A tryptophan in a loop is the landmark of this site on a DUF2948 domain-containing protein from a Paracoccaceae bacterium. Acidic residues follow it, and a largely nonpolar helix face lies nearby. The binder is a 124-residue nanobody. Every complex described here is a computed model, and every binding outcome is a prediction drawn from those models.

Target sequence: MTVVLKKQGRKINLKAETNEDLLIMATLTQDALIKITNVKWAKKKKRFLILMTRFCWELDDSVLSNIKNSQRTNSIMSFDTVLAVRSKGIDQYNTNIILSLLTIKFHDSINRGKEIELIFSGGGNIILSVECIDIILKDVSKKFQSTASSIPTHSVINSDD

Starting nanobody: QVQLVESGGGLVQAGDSLRLACAASGILLLPKVIGWFRQAPGKEREYIARISLLGLSTYYADSVKGRYTISRDNAKNTAYLQMNSLKPEDTANYYCAARTPRPRYPGEEAYAYWGQGTQVTVSS

Co-folded model of the target and the binder:
Amino acid sequence: MTVVLKKQGRKINLKAETNEDLLIMATLTQDALIKITNVKWAKKKKRFLILMTRFCWELDDSVLSNIKNSQRTNSIMSFDTVLAVRSKGIDQYNTNIILSLLTIKFHDSINRGKEIELIFSGGGNIILSVECIDIILKDVSKKFQSTASSIPTHSVINSDD
Amino acid sequence: QVQLVESGGGLVQAGDSLRLACAASGILLLPKVIGWFRQAPGKEREYIARISLLGLSTYYADSVKGRYTISRDNAKNTAYLQMNSLKPEDTANYYCAARTPRPRYPGEEAYAYWGQGTQVTVSS
């Protein structure tokens, strides 16, 4: 796993290429909050993008603090080599829905090939058909103390179109 | 269910080194924080070391600073405690422990999962 951390603010910039790397990213993004409108598939580039607010699990202070003092940051998760996207159990018509990420799993089967599954609290999922694991997780803001009201409202993801 | 298993304990001479391992299993996600504790007979449990998820933050008690090194290998879901320059006063039962993802309530126990311990005995 390739770890690039900026000295100031300890912003995460990680690349995952193996299932073991993916477990680290899934752990870092547990309970991350995602507005459904901050999810984009750039089909021509084979790139799936998520803007999220994640809890800073890597900081001891975040784990030691009570819930009201927990630190969060805004992060982009970028999945490359994405051939197809499908979902289950997500009401796409309600753009006010906020997803809470439970975990990310990789599946490699003869019948379906390679897939990355994003599993959300409440039972919904997004499934990406991929050629390989090629994922970047990058922090894009300073850390802030948050209750659930600090979800990103404007996406830089759309500027790539 | 998270299960932690310590290994690497034993009987050694003063000045020797030992490496303890803490293997985690039955987890969906990696432990966010892994800690090491020790307890000598008749004494209170001592918190001796801690490592964060990415290994960027560590803690050592003054009694072990400079002699002990904590590390983790997230690919193997295992933490290690390298113990150098061991002294008879390091004799204790050594435990690893892991934190839940985050406390749900103020005052919730920070280390929810504990190993059964591995004995380290240092003779003169």

Numbering is sequential along each chain, without an antibody scheme. Initially, the binder's L29 and L30 in CDR1 and L53 and L54 in CDR2 cover the target helix from L23 to L28. Binder K32, P101 and R102 meet target W57, while binder R50 forms a salt bridge with target D60.

## Variant 1

Q: What comes of replacing L with Q at position 28 and P with T at position 106?

A: Predicted affinity is higher, making this the current lead. Binder Q28, like the leucine, only grazes target L23, T103 and K105, and position 106 has no stable contact either way. The gain may come from a shifted pose, in which binder L53 reaches target W57 and binder R99 forms a salt bridge with target D60.

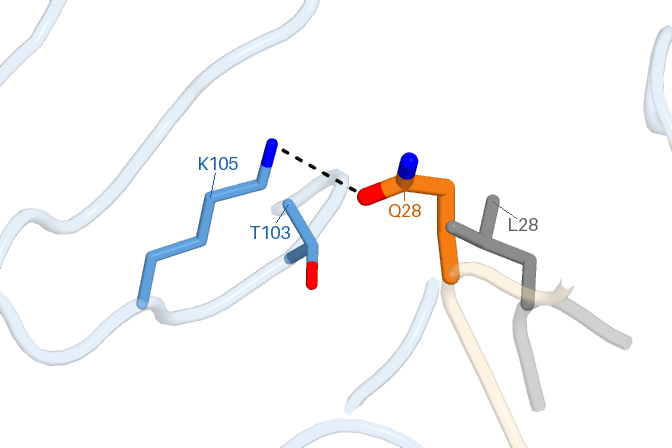
L to Q at position 28, with the old side chain gray, the new one orange, and target T103 and K105 blue. Here and below, any dashes link polar atoms that lie close in one sampled model; only those that persist from model to model count as bonds in the text.

## Variant 2

Q: How do L to I at position 53 and L to Y at position 56 fare?

A: Predicted affinity is far lower. In the current lead, binder L53 rests against target T27, L28 and W57, and binder L56 against target L5 and R10. Different branching or a bulky ring may fit poorly, but the variant has no reliable pose to confirm this.

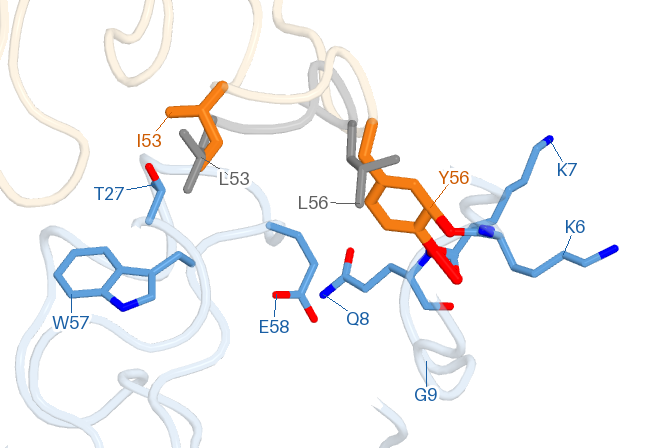
L to I at position 53 and L to Y at position 56, with target K6 to G9, T27, W57 and E58.

## Variant 3

Q: What about S to Y at position 52 with A to Y at position 110?

A: The pair gives much lower predicted affinity, and no dependable pose. Binder S52 skims target E58 and D60, whereas A110 has no lasting contact. Tyrosine at 52 may crowd the acidic loop.

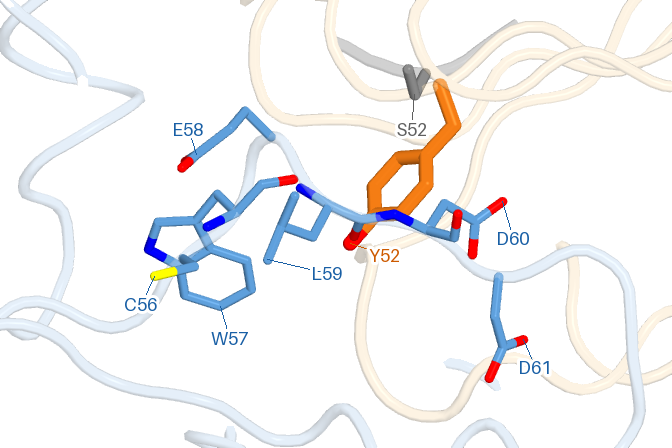
S to Y at position 52, overlaid on the current lead's pose beside target C56 to D61.

## Variant 4

Q: What follows from R to Y at position 102 and A to L at position 110?

A: Predicted affinity is lower. Binder R102 hydrogen-bonds to the backbone of target C56 and, through its own backbone, to D60. Tyrosine instead bonds to target D31 and leans on W57, while position 110 stays unengaged. As the pose moves, binder R99 switches its salt bridge from target D60 to D61. These exchanges do not clearly explain the loss.

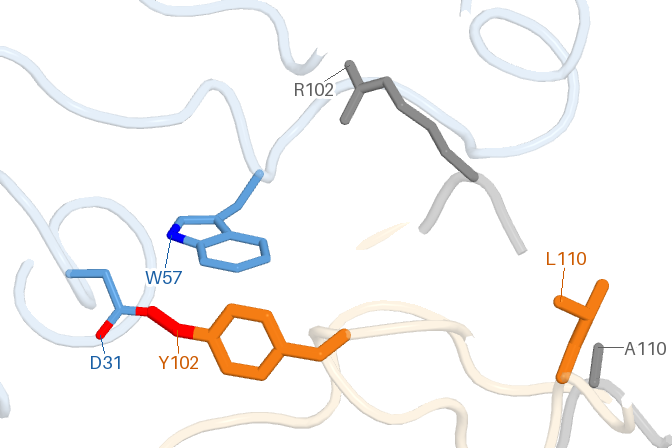
R to Y at position 102 and A to L at position 110, in the variant's pose with target D31 and W57.

## Variant 5

Q: What is the effect of L to K at position 30 and Y to D at position 113?

A: Predicted affinity drops sharply. Binder L30 lies against target L23, I24 and T27, with a backbone hydrogen bond to T27, while binder Y113 has no regular partner. The new pose is uncertain, but burying lysine's charge on that patch is plausibly costly.

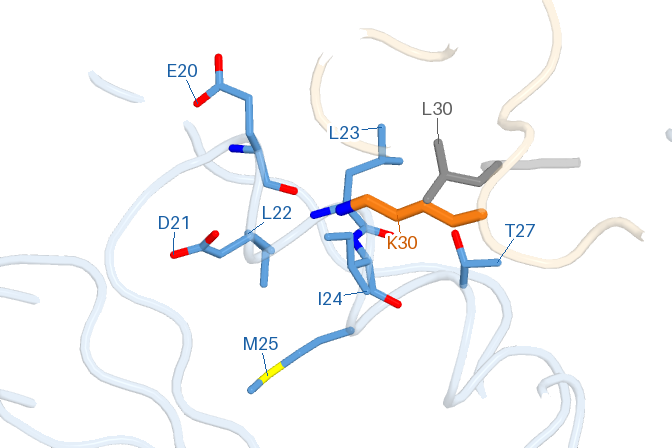
L to K at position 30, overlaid on the current lead's pose near target L23, I24 and T27.

## Variant 6

Q: How do T to S at position 106 and A to E at position 112 compare with the current lead?

A: They leave predicted affinity far lower. Neither original residue touches the target consistently, and the variant cannot be placed reliably, so contacts offer no explanation.

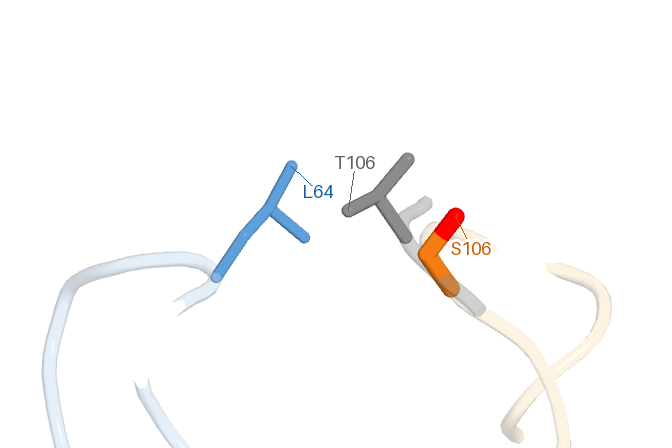
T to S at position 106, overlaid on the current lead's pose near target L64.

## Variant 7

Q: What happens with L to E at position 29 and L to V at position 30?

A: Much lower affinity is predicted. Binder L29 covers target A26, T27 and Q30, contacts that glutamate gives up. Valine at 30 keeps only target L23, losing I24 and the hydrogen bond to T27 as the pose shifts. One added charge and one shorter side chain probably loosen the hold on the helix.

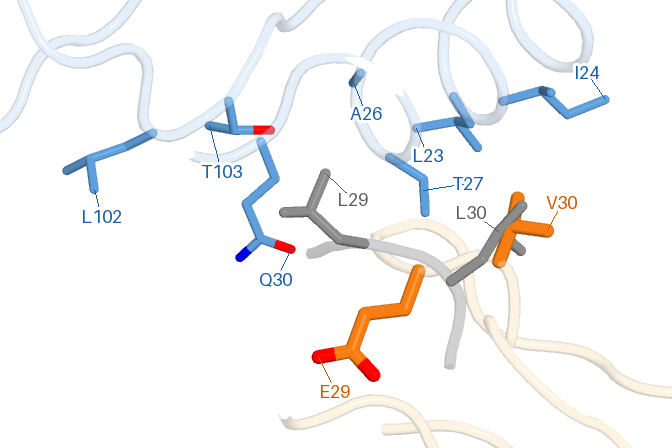
L to E at position 29 and L to V at position 30, with target L23, I24, A26, T27 and Q30.

## Variant 8

Q: Where do L to W at position 53 and P to I at position 101 take the design?

A: Predicted affinity ends up far lower. Binder L53 sits among target T27, L28 and W57, and binder P101 against target W57 and D60. Tryptophan may be too large for the leucine's space, though no trustworthy pose emerges.

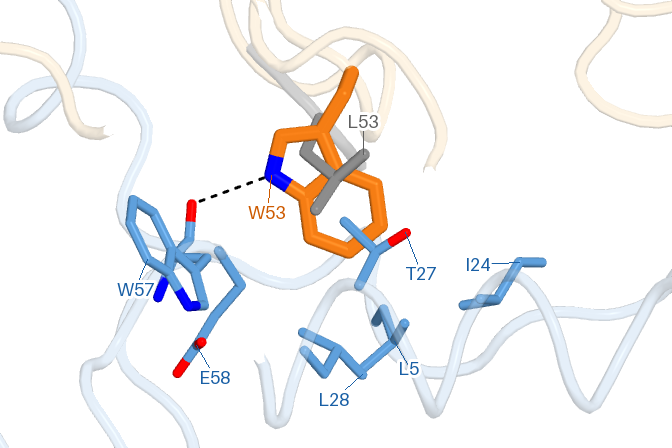
L to W at position 53, with target T27, L28, W57 and E58.

## Variant 9

Q: What do K to S at position 32 and R to T at position 102 do?

A: They lower predicted affinity greatly. Binder K32 lies along target T27 and W57 and hydrogen-bonds to Q30, while binder R102 bonds to target C56 and D60. Short side chains probably lack the same reach, although the variant's placement is unresolved.

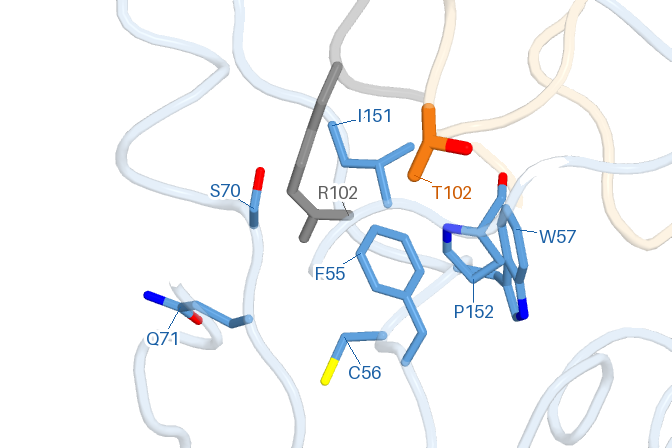
R to T at position 102, overlaid on the current lead's pose near target F55, C56 and W57.

## Variant 10

Q: What results from L to A at position 30 and R to P at position 102?

A: Predicted affinity is much lower. Binder A30 retains only target I24, and binder P102 trades arginine's hydrogen bonds for contact with target W57, T153 and H154. In the altered pose, binder L29 also loses target A26, T27 and Q30, suggesting that the new contacts cannot compensate for uncovering the helix.

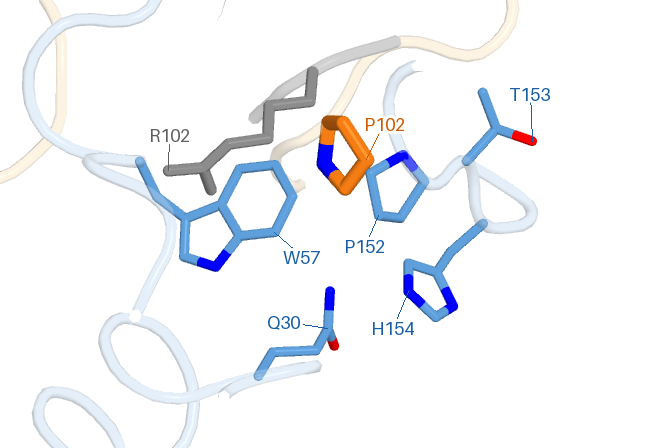
R to P at position 102, in the variant's pose with target W57, T153 and H154.

## Variant 11

Q: How does the design respond to P to R at position 101 and A to Q at position 112?

A: Predicted affinity rises, and this variant becomes the current lead. Binder P101 presses on target W57 and D60, whereas arginine only brushes W57. Position 112 remains unengaged. The pose shifts, bringing binder S57 against target D60 but undoing both contacts gained in variant 1. Positive charge might suit the acidic loop, but the contacts do not account for the gain.

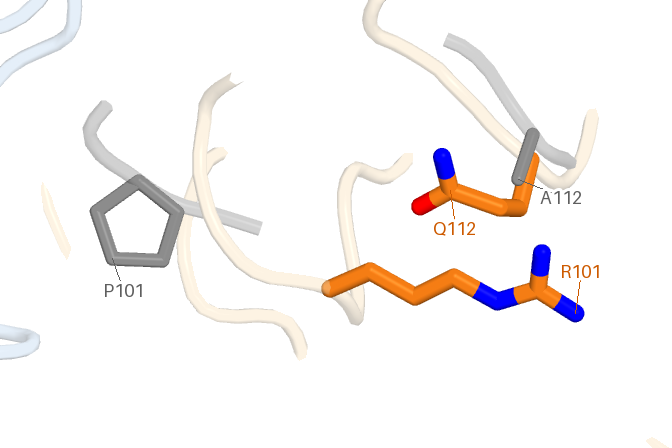
P to R at position 101 and A to Q at position 112, with no target residue near enough to draw.

## Variant 12

Q: What about R to N at position 50 with L to P at position 54?

A: This variant has lower predicted affinity. Binder R50 hydrogen-bonds to target S62 in the current lead, while asparagine merely skims D60. Proline at 54 scarcely reaches target L28 and E58, which leucine covers. Those losses seem to outweigh contacts gained in the new pose, such as binder Y47 with target V63.

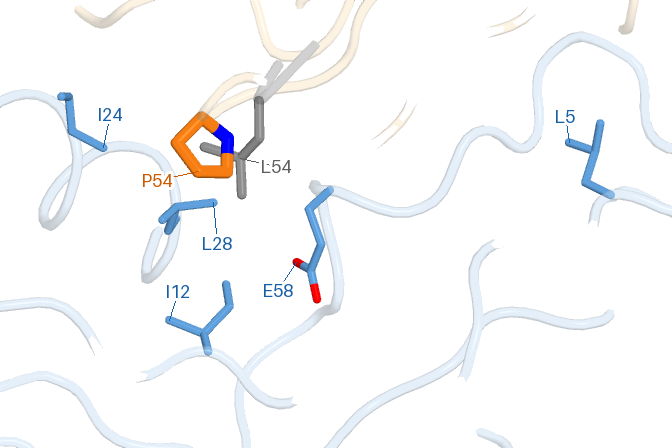
L to P at position 54, with target I24, L28 and E58.

## Variant 13

Q: How do L to F at position 29 and L to P at position 30 fare?

A: Predicted affinity falls steeply. Binder F29 keeps target A26 and exchanges Q30 for L23 and T103. Binder P30 hardly meets the helix and lacks the backbone NH needed to donate a hydrogen bond. Losing leucine's packing and its bond to target T27 is a likely cause, though phenylalanine may contribute.

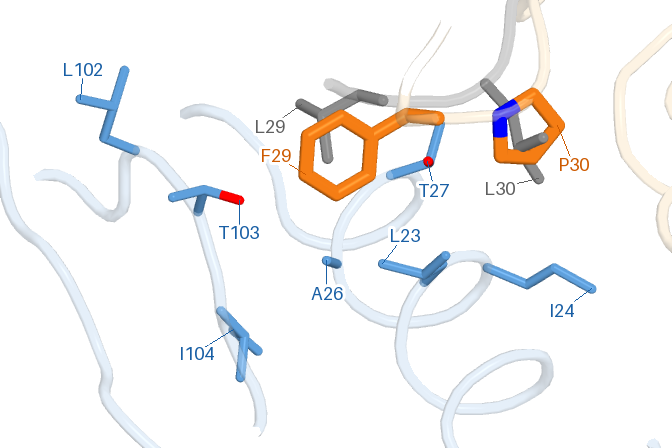
L to F at position 29 and L to P at position 30, with target L23, A26, T27 and T103.

## Variant 14

Q: What comes of L to S at position 54 and S to P at position 57?

A: The prediction is for lower affinity. Binder position 54 leaves target L28 and E58 to hydrogen-bond with the backbone of L5 and K6. Proline at 57 forfeits serine's bond to target R10 and contact with D60. The new bonds apparently do not repay these losses.

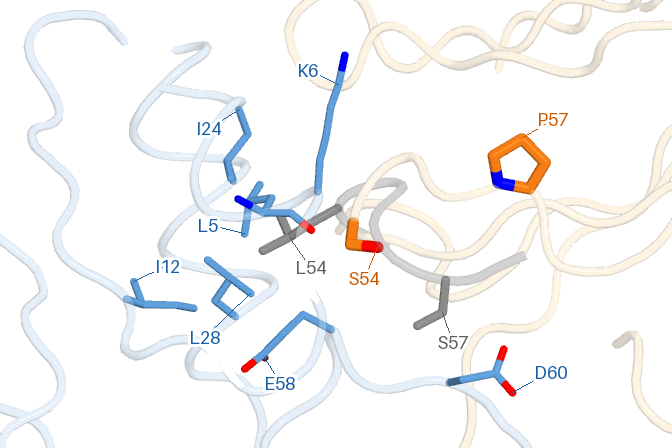
L to S at position 54 and S to P at position 57, with target L5, K6, L28, E58 and D60.

## Variant 15

Q: What happens with L to V at position 54 and R to Y at position 102?

A: Predicted affinity is far lower. Binder V54 loses target L28 and E58, just grazing I24. In the current lead, binder R102 rests on target F55 and W57 and forms a salt bridge with D31. Tyrosine keeps that packing but offers D31 only a neutral hydrogen bond. Either replacement could be responsible.

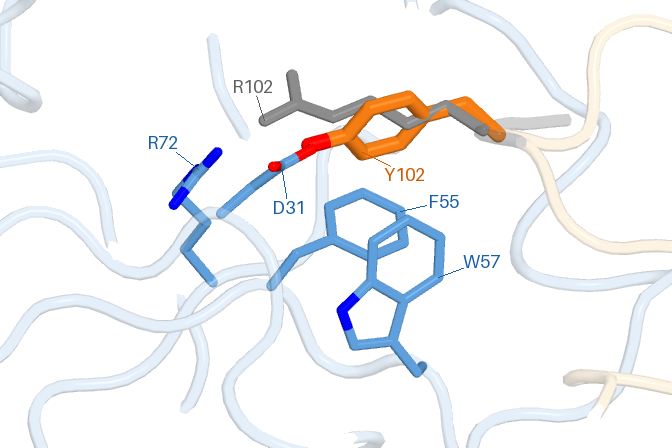
R to Y at position 102, with target D31, F55, W57 and R72.

## Variant 16

Q: What is the effect of L to A at position 29 and L to S at position 30?

A: Together they give much lower predicted affinity. Binder A29 no longer covers target A26 and Q30. Binder S30 keeps the backbone hydrogen bond to target T27 but loses leucine's packing, which suggests that the bond is insufficient without nonpolar bulk at these positions.

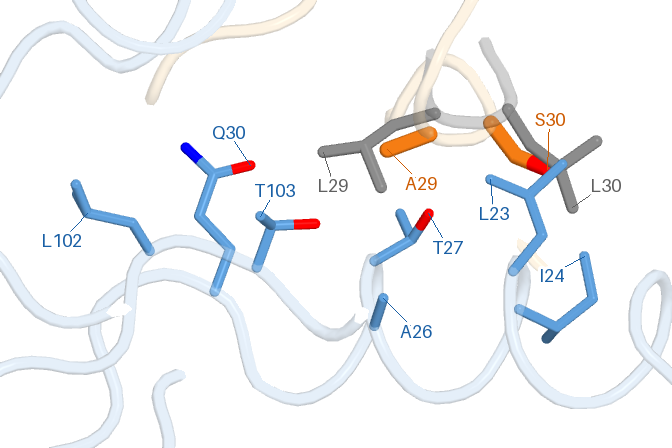
L to A at position 29 and L to S at position 30, with target L23, I24, A26, T27 and Q30.

## Variant 17

Q: What follows from L to K at position 56 and Y to G at position 105?

A: Higher predicted affinity makes this the current lead. Binder K56 preserves leucine's contact with target L5, presumably through its hydrocarbon stem. Binder Y105 has no stable partner, and glycine only brushes target S65. The pose shifts, perhaps helped by a more flexible CDR3, but neither replacement can be credited alone.

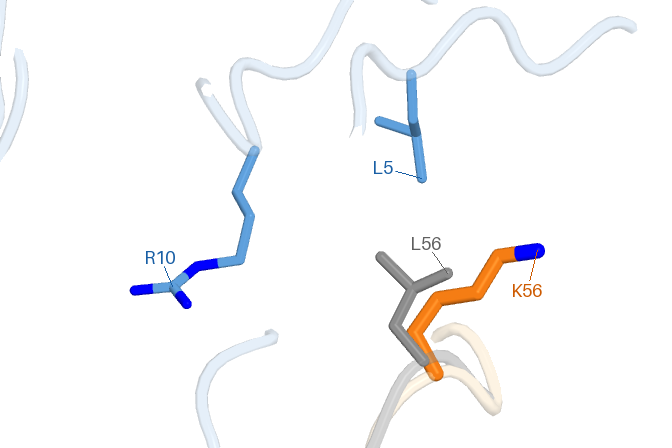
L to K at position 56, with target L5 and R10.

## What the target wants

Variant 17 is the best design overall, with far higher predicted affinity than the start. It carries forward Q28, K56, R101, G105, T106 and Q112.

Final nanobody: QVQLVESGGGLVQAGDSLRLACAASGIQLLPKVIGWFRQAPGKEREYIARISLLGKSTYYADSVKGRYTISRDNAKNTAYLQMNSLKPEDTANYYCAARTRRPRGTGEEAYQYWGQGTQVTVSS

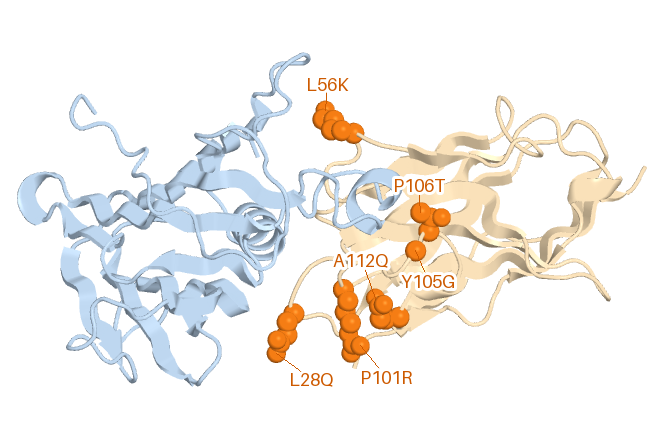
The final complex, with the target pale blue, the binder pale orange, and side chains that differ from the start as orange spheres.

Because replacements come in pairs, preferences at single positions are inferences. The predictions favor leucines at binder positions 29, 30, 53 and 54 against the target helix, with the backbone of position 30 bonded to target T27. They also favor long side chains, K32 and R102, beside target W57. Along the acidic loop, binder R50 and R99 supply positive charge, pairing with target D60 and D61 in the final model, while S52 and S57 stay small.

The predicted gains come from changes around this core, although peripheral replacements can also be costly. The predictions argue against shortening the core leucines, adding charge at 29 or 30, placing large rings at 52 or 53, and putting proline at 30, 54, 57 or 102.